# Side-chain changes in a minibinder against a Clostridiaceae YlxR family protein

The target was a YlxR family protein from a Clostridiaceae bacterium.

Target sequence: MPRAGDCGPIRMCLCCRRRQTKDKLFRLVRSRTGNLVWDREGKAQARGYYICRTEDCLETILSNRKEQFSRSGNDLEEMMACLVAEKDSVGHHSGSGD

Starting binder sequence: QSSSRRIAKLLRLFRLLLMFLLEQEDPEEAKRKGRRPARRFLRLAKRRASSREEAEEIEKQLNRILASFFKAVEEKKKKAKKKKKQ

Backbone model:
Amino acid sequence: MPRAGDCGPIRMCLCCRRRQTKDKLFRLVRSRTGNLVWDREGKAQARGYYICRTEDCLETILSNRKEQFSRSGNDLEEMMACLVAEKDSVGHHSGSGD
Amino acid sequence: QSSSRRIAKLLRLFRLLLMFLLEQEDPEEAKRKGRRPARRFLRLAKRRASSREEAEEIEKQLNRILASFFKAVEEKKKKAKKKKKQ
Repeated sequence: MPRAGDCGPIRMCLCCRRRQTKDKLFRLVRSRTGNLVWDREGKAQARGYYICRTEDCLETILSNRKEQFSRSGNDLEEMMACLVAEKDSVGHHSGSGD
Repeated sequence: QSSSRRIAKLLRLFRLLLMFLLEQEDPEEAKRKGRRPARRFLRLAKRRASSREEAEEIEKQLNRILASFFKAVEEKKKKAKKKKKQ
């Protein structure tokens, strides 16, 4: 029987509503202007909003006119880099839990 | 197949990033900020390509995205100069 509670904190994705461990999510917080800003270290003292580290969910939030991302493009560039590089090639627990 | 579909999604995201930069920055800053991620994305995406042909297709598609972006940068620069001439 898998130990789901030992996989770390679980959060729900803002876009697809699936529950994931925090390491599979980008953590966002709202700035003073109401824009969503990536909390890269996960330590900001604010309400967290989470989206899956997938192309689909990132595209969804970027295309949503009701949600505005930070005015800085650096966060988006680094989030995309995470999807393309090492995060894309790892992070699957295909062998664990059996 | 699944790699090809994922790369198509990544290319779409990259296009959105460039459009976002152009919307949020003046044209020269957007142009400067777009160059490094383009090279970085190309390098990483080509390493994930399953064949030489797929890597070439990725580079071709990325160059089309970049050409469109640079054209949009020049269009925005022209609009800025027109304000001076009225």

All structures and binding effects described here were predicted by computation, and none represents an experimental measurement.

(1) L13V, in binder helix 1, was neutral in the calculation relative to the starting design, which remained the current lead. Leucine had rested against target E55, L58, E59 and M80, and the shorter valine reached all but E55. Nearby, binder L10 gained target L83, while binder L17 lost target E77 and M80. A smaller aliphatic side chain appeared adequate at this site.

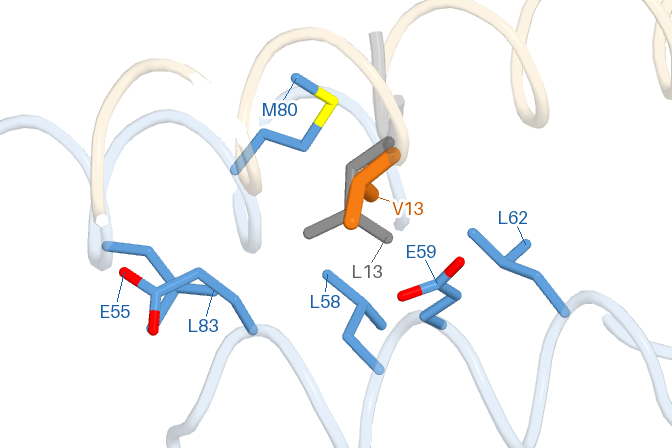
L13V, with the old side chain in gray, the new one in orange and target E55, L58, E59 and M80 in blue. These views use one predicted model apiece and draw its polar contacts as dashes; only those that persist from model to model count as bonds in the text.

(2) F14W, also in helix 1, was neither favored nor disfavored and was not kept. Both rings lay against target M80, and binder R48 added a hydrogen bond to the backbone of target A85. The larger indole found no further partner, which may explain why its extra surface brought no advantage.

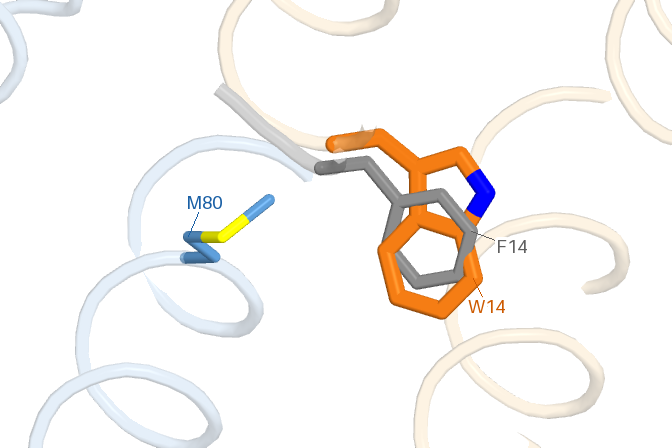
F14W beside target M80.

(3) Q24Y, at the end of helix 1, came out about level with the current lead and was set aside. Tyrosine preserved the contact with target R71 and hydrogen-bonded to target Q68, while binder E23 formed a salt bridge with target R65. These added polar interactions may only have repaid the cost of displacing water.

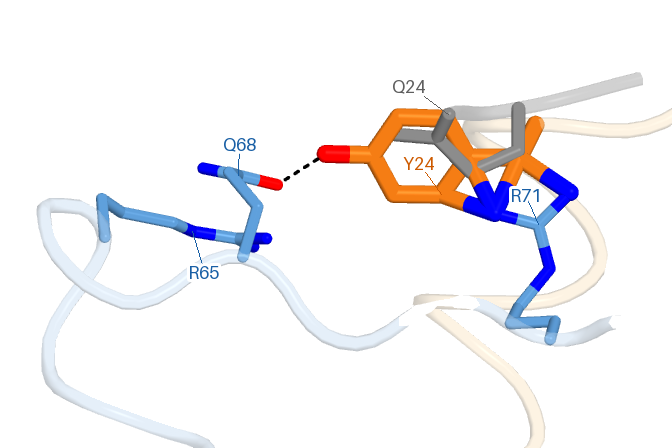
Q24Y with target R65, Q68 and R71.

(4) L10K, in helix 1, made no appreciable difference to the calculation, and leucine stayed. Like leucine, lysine lay against target E55 and V84, and it also formed a salt bridge with E55. Binder R6 lost its own bridge to that glutamate, so the mutant seemed to exchange one charge pair for another.

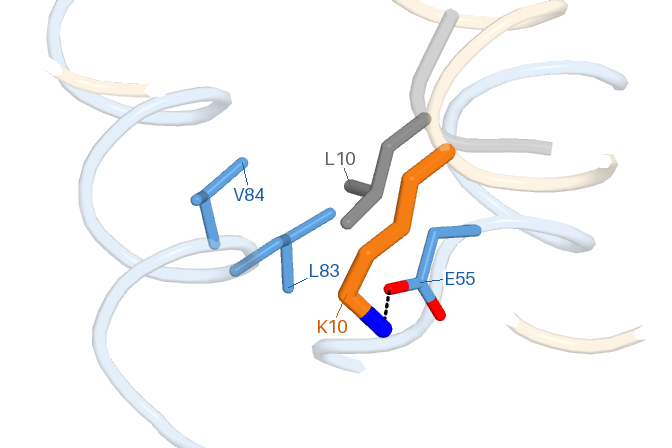
L10K with target E55, L83 and V84.

(5) R40N, in helix 2, left the prediction essentially unchanged and was not adopted. Arginine had formed a salt bridge with target E78, whereas the short, neutral asparagine only grazed target E77. The bridge from binder R36 to target E77 also disappeared, suggesting that these charge pairs contributed little in this design.

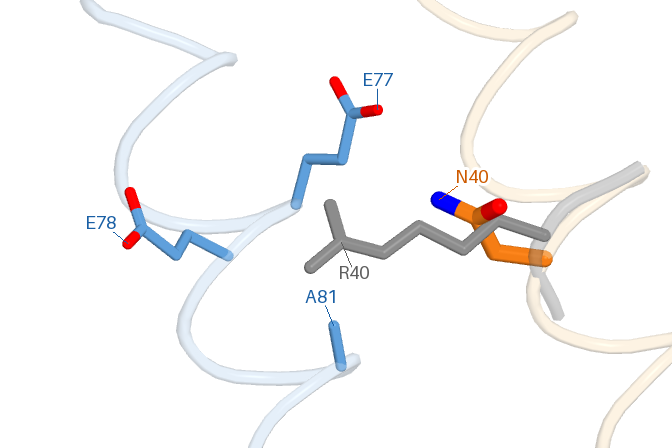
R40N near target E77, E78 and A81.

(6) L44M, in helix 2, was computed to be on a par with the current lead and did not replace it. Leucine had made a nonpolar contact with target V84. Methionine is similarly hydrophobic, but the mutant could not be placed reliably on the target, so whether that contact survived was unknown.

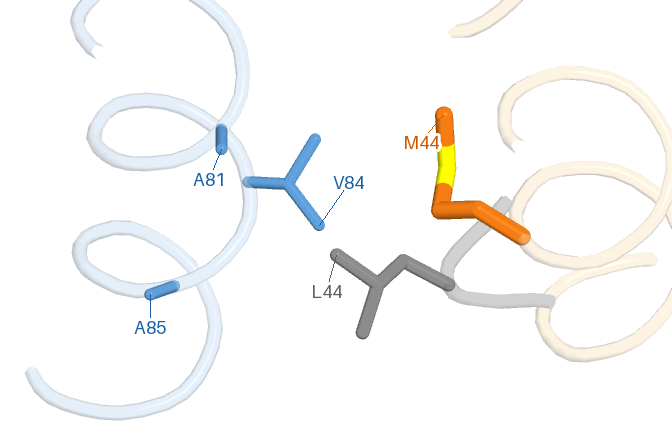
L44M with target A81, V84 and A85.

(7) R12N, in helix 1, drew no clear preference from the calculation, and arginine was retained. It had lain along target E59 and formed a salt bridge with it, which uncharged asparagine cannot do. The mutant's position on the target was uncertain, and contacts could not explain the tolerance.

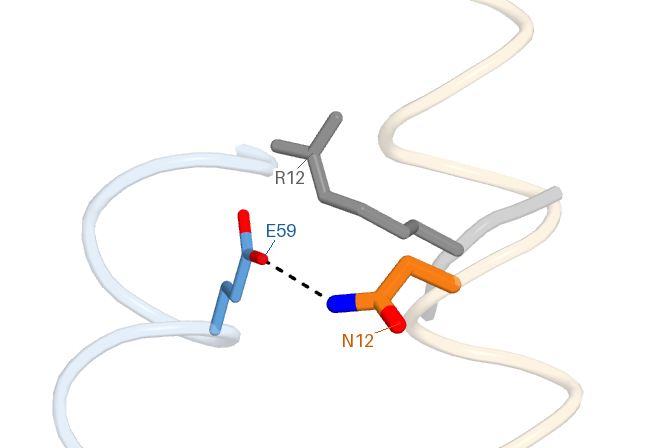
R12N beside target E59.

(8) L13Y and F20L in helix 1, combined with L44I in helix 2, were disfavored by the calculation and dropped. In the current lead, binder L13 met target E55, L58, E59 and M80, binder F20 met target R71, G73 and L76, and binder L44 met target V84. No dependable arrangement emerged for the mutant. Tyrosine may have been too bulky for a site that accepted leucine and valine, but its effect could not be separated from the others.

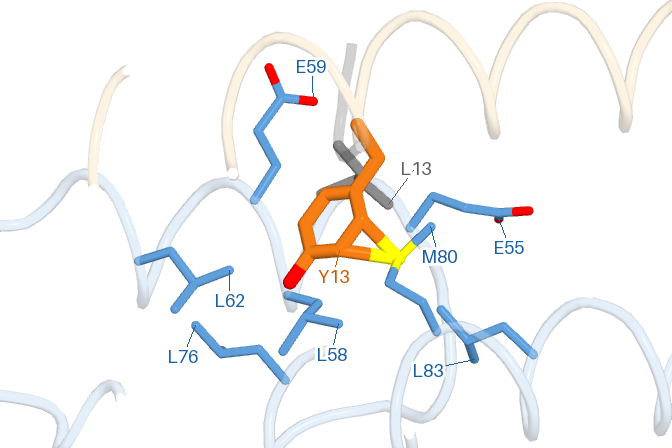
L13Y among target E55, L58, E59, L62 and M80.

(9) Q24R, at the end of helix 1, was strongly favored by the calculation and became the current lead. Glutamine had simply rested against target R71. Arginine kept that contact and hydrogen-bonded to the backbone of target K66 and F69, while its own backbone bonded to target R71. Binder L16 also gained target E59 and L62, although binder L17 lost target L76. Since tyrosine here had been neutral, the benefit probably reflected arginine's long reach and its ability to donate hydrogen bonds to several backbone carbonyls.

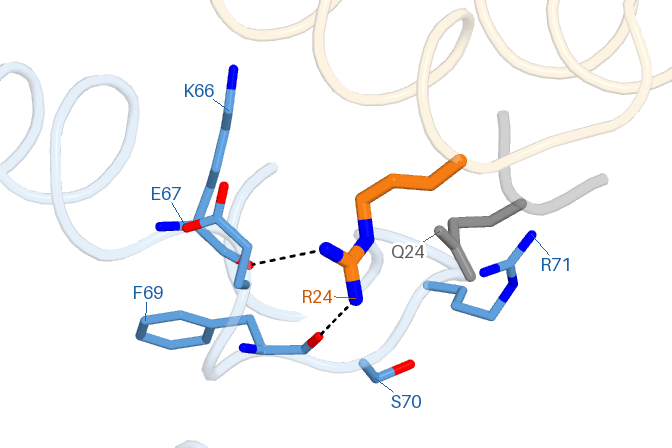
Q24R with target K66, E67, F69, S70 and R71.

(10) R6G, K9E and L16E, all in helix 1, were together strongly disfavored and were discarded. Binder R6 and K9 had formed salt bridges with target E55 and D56, respectively, with R6 also bonding to the backbone of target L83 and E86. Binder L16 had touched target E59 and L62. The mutant complex was too uncertain to interpret, but new glutamates facing an acidic surface would be expected to repel it, and glycine may have loosened the helix.

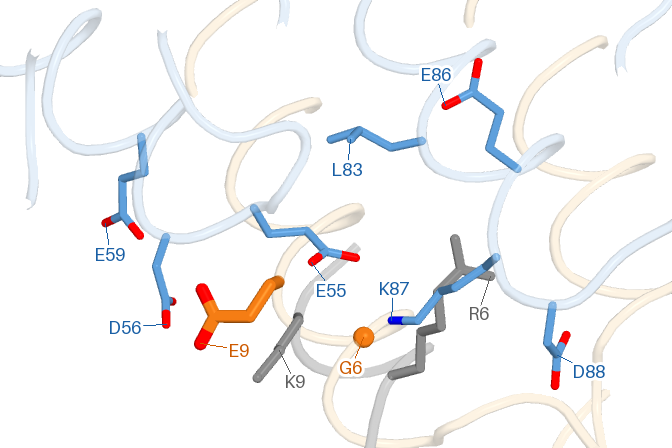
R6G and K9E near target E55, D56, E59, L83 and E86.

(11) P37F, in helix 2, was favored by the calculation and joined Q24R in the current lead. Phenylalanine lay against target E77, as proline had. Binder R40 replaced binder R36 as the salt-bridge partner of that glutamate, binder K33 bonded to the backbone of target S72, and binder F20 gained target R71. Removing a proline may have regularized the helix and repositioned its neighbors.

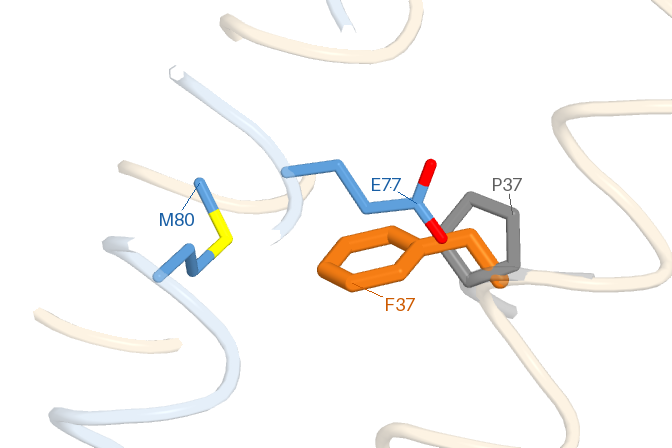
P37F beside target E77 and M80.

(12) L21F, in helix 1, was disfavored, so leucine remained. Leucine had only brushed target S72, whereas phenylalanine settled against target G73. However, binder L17 lost target M80, binder F20 lost target R71, and binder R24 lost its bond to the backbone of target F69. The bridge from binder R36 to target E77 returned, but the ring apparently disturbed more useful interactions around this target loop.

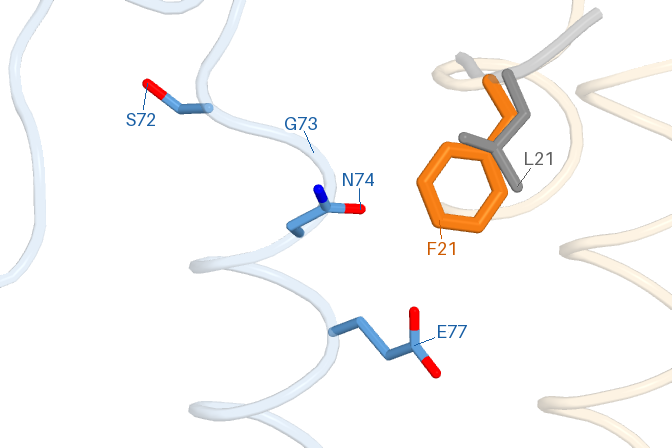
L21F with target S72, G73, N74 and E77.

(13) L17Q, in helix 1, was strongly disfavored by the calculation and was not carried forward. Leucine had spanned target L76, E77 and M80, but glutamine reached only L76. Binder L16 also lost target E59 and L62, and binder R6 lost its bond to the backbone of target E86. This single change suggested that a polar amide was poorly suited to the hydrophobic surface of target L76 and M80.

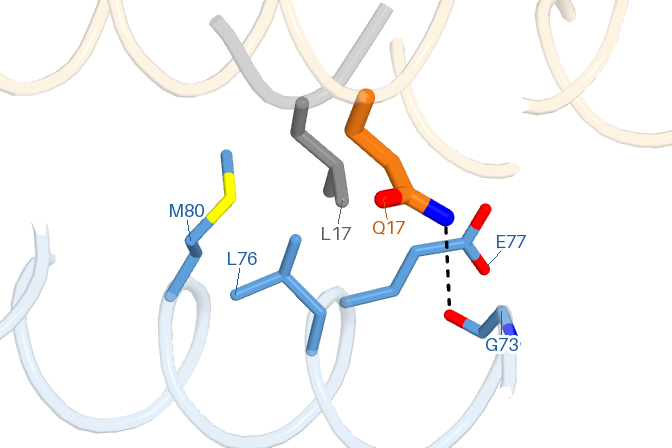
L17Q with target G73, L76, E77 and M80.

(14) L17I in helix 1, E25M in the following loop and K71R in helix 3 were favored as a set, and all entered the current lead. Isoleucine retained target L76 and M80, though not E77, keeping the site nonpolar. Methionine rested on target S72, where glutamate had only skimmed the loop. Binder residue 71 made no persistent target contact as either lysine or arginine. Binder R6 gained a hydrogen bond to the backbone of target K87, and binder K33 gained one to target N74. No change could be credited individually.

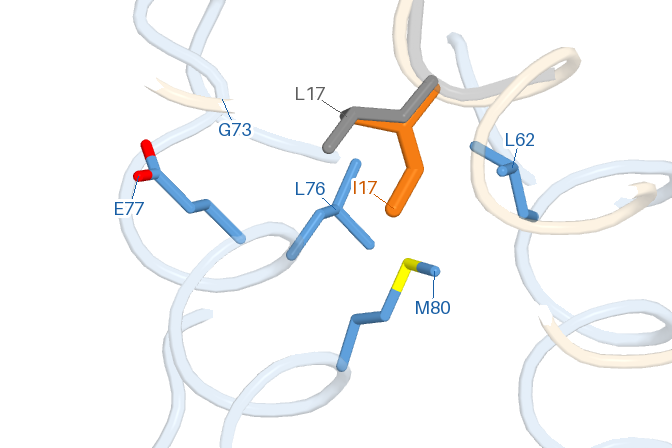
L17I among target L62, G73, L76, E77 and M80.

(15) R12Y and L21Y in helix 1, with L44D in helix 2, were strongly disfavored and rejected. Binder Y12 touched target E59 without the former salt bridge. Binder Y21 contacted and hydrogen-bonded to target E77, where leucine had hardly engaged the target. Binder D44 kept target V84 but lost A81, and binder L13 and F20 lost target L58 and K66, respectively. Removing R12 had earlier been tolerated, so a carboxylate against valine or a bulky ring at position 21 seemed a likelier cause, though neither was isolated here.

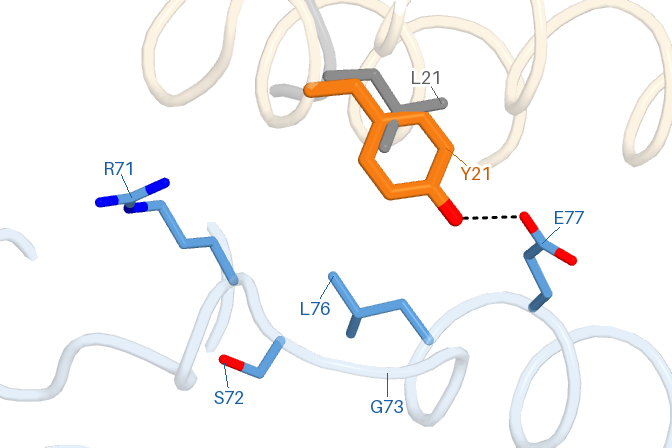
L21Y with target R71, S72, G73, L76 and E77.

(16) L13D and L21M in helix 1, with E29Y in helix 2, were heavily disfavored, leaving the current lead in place. Binder L13 had contacted target L58, E59 and M80, whereas binder L21 was marginal and binder E29 had no lasting partner. The calculation gave no trustworthy geometry for the mutant. Aspartate was a plausible but unproven cause, since it would bring negative charge against hydrophobic side chains and a glutamate.

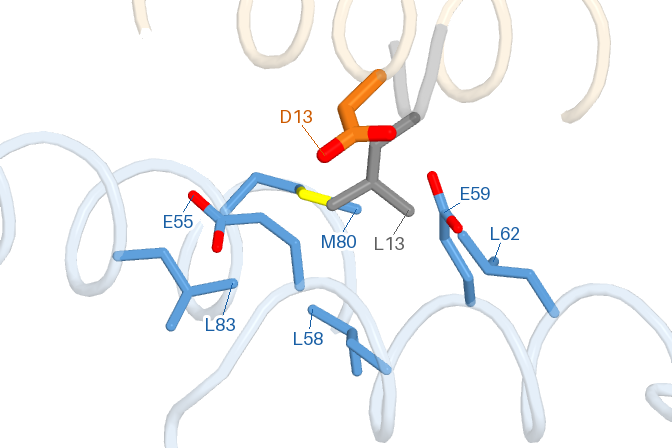
L13D among target E55, L58, E59 and M80.

(17) L13I in helix 1, with F41I and A45L in helix 2, was favored by the calculation, and this mutant became the current lead. Binder I13 kept target L58, E59 and M80 and added E55. Binder I41 retained target M80 while exchanging V84 for A81, and binder L45 covered target V84, which alanine had scarcely reached. Binder L16 and I17 both gained target L62 as binder F20 lost it. The aliphatic side chains may jointly have fitted the target's helices more closely, but their separate contributions were unresolved.

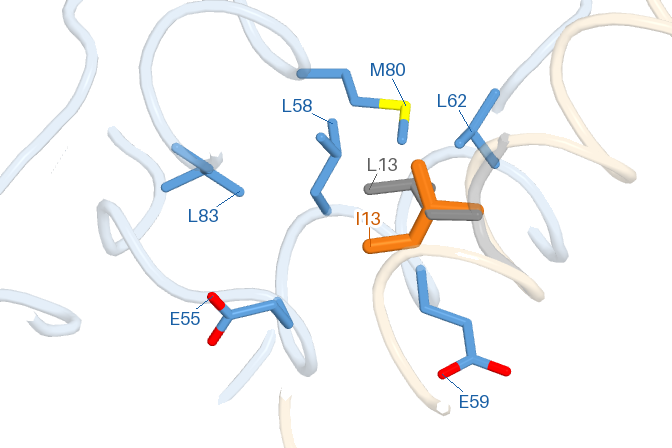
L13I among target E55, L58, E59, L62 and M80.

(18) F37H, in helix 2, was about neutral in the calculation, and phenylalanine was kept. Histidine maintained the contact with target E77 but lost M80, and binder I17 lost target L76. Tolerance of this smaller, more polar ring fitted the idea that replacing proline had mattered more than adding hydrophobic surface.

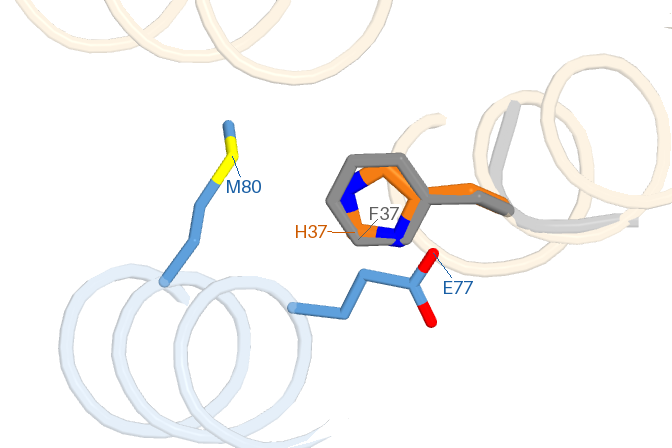
F37H beside target E77 and M80.

(19) R12Y and F20D in helix 1, with L45I in helix 2, were strongly disfavored and were not retained. Binder F20 had covered target K66, F69, G73 and L76, whereas aspartate made only a salt bridge with target R65. Binder R24 also lost its bonds to the backbone of target K66 and F69. Binder Y12 touched target E59, whose salt bridge passed to binder K9, and binder I45 still met target V84. The losses pointed toward F20D, although it was not tested alone.

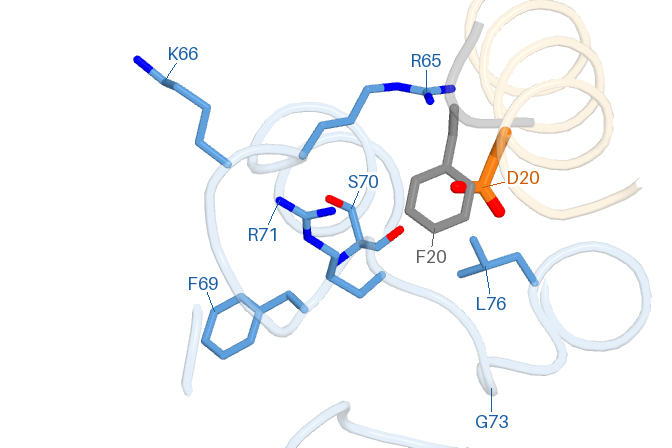
F20D with target R65, K66, F69, G73 and L76.

The best design overall was mutant 17, which carried L13I, L17I, Q24R, E25M, P37F, F41I, A45L and K71R. The calculation strongly favored it over the starting design, and its interface was predicted with confidence.

Final binder sequence: QSSSRRIAKLLRIFRLILMFLLERMDPEEAKRKGRRFARRILRLLKRRASSREEAEEIEKQLNRILASFFRAVEEKKKKAKKKKKQ

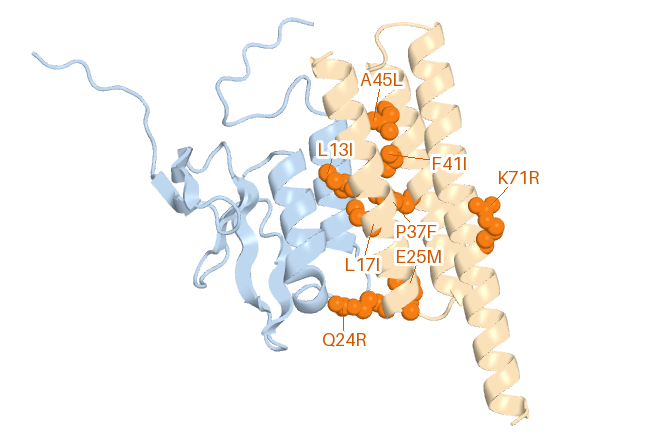
The final complex, with the target in pale blue, the binder in pale orange and side chains that differ from the start as orange spheres.

Overall, the predictions favored a nonpolar binder face against target L58, L62, L76, M80, A81 and V84, built from aliphatic side chains at positions 13, 16, 17, 41, 44 and 45. Beside it, they favored retaining phenylalanine at binder position 20 and placing arginine at 24, within reach of the backbone of target K66 and F69. Binder position 37 did better with phenylalanine than with proline, and histidine served about as well. Basic binder residues at 6, 9 and 12 complemented target E55, D56 and E59, although the salt bridges from positions 12 and 40 appeared individually dispensable.

The predictions argued against glutamine at binder position 17 and a bulky ring at 21. Less directly, because the evidence came from combined changes, they also argued against glycine at 6, tyrosine at 13 and acidic residues at 9, 13, 16, 20 or 44.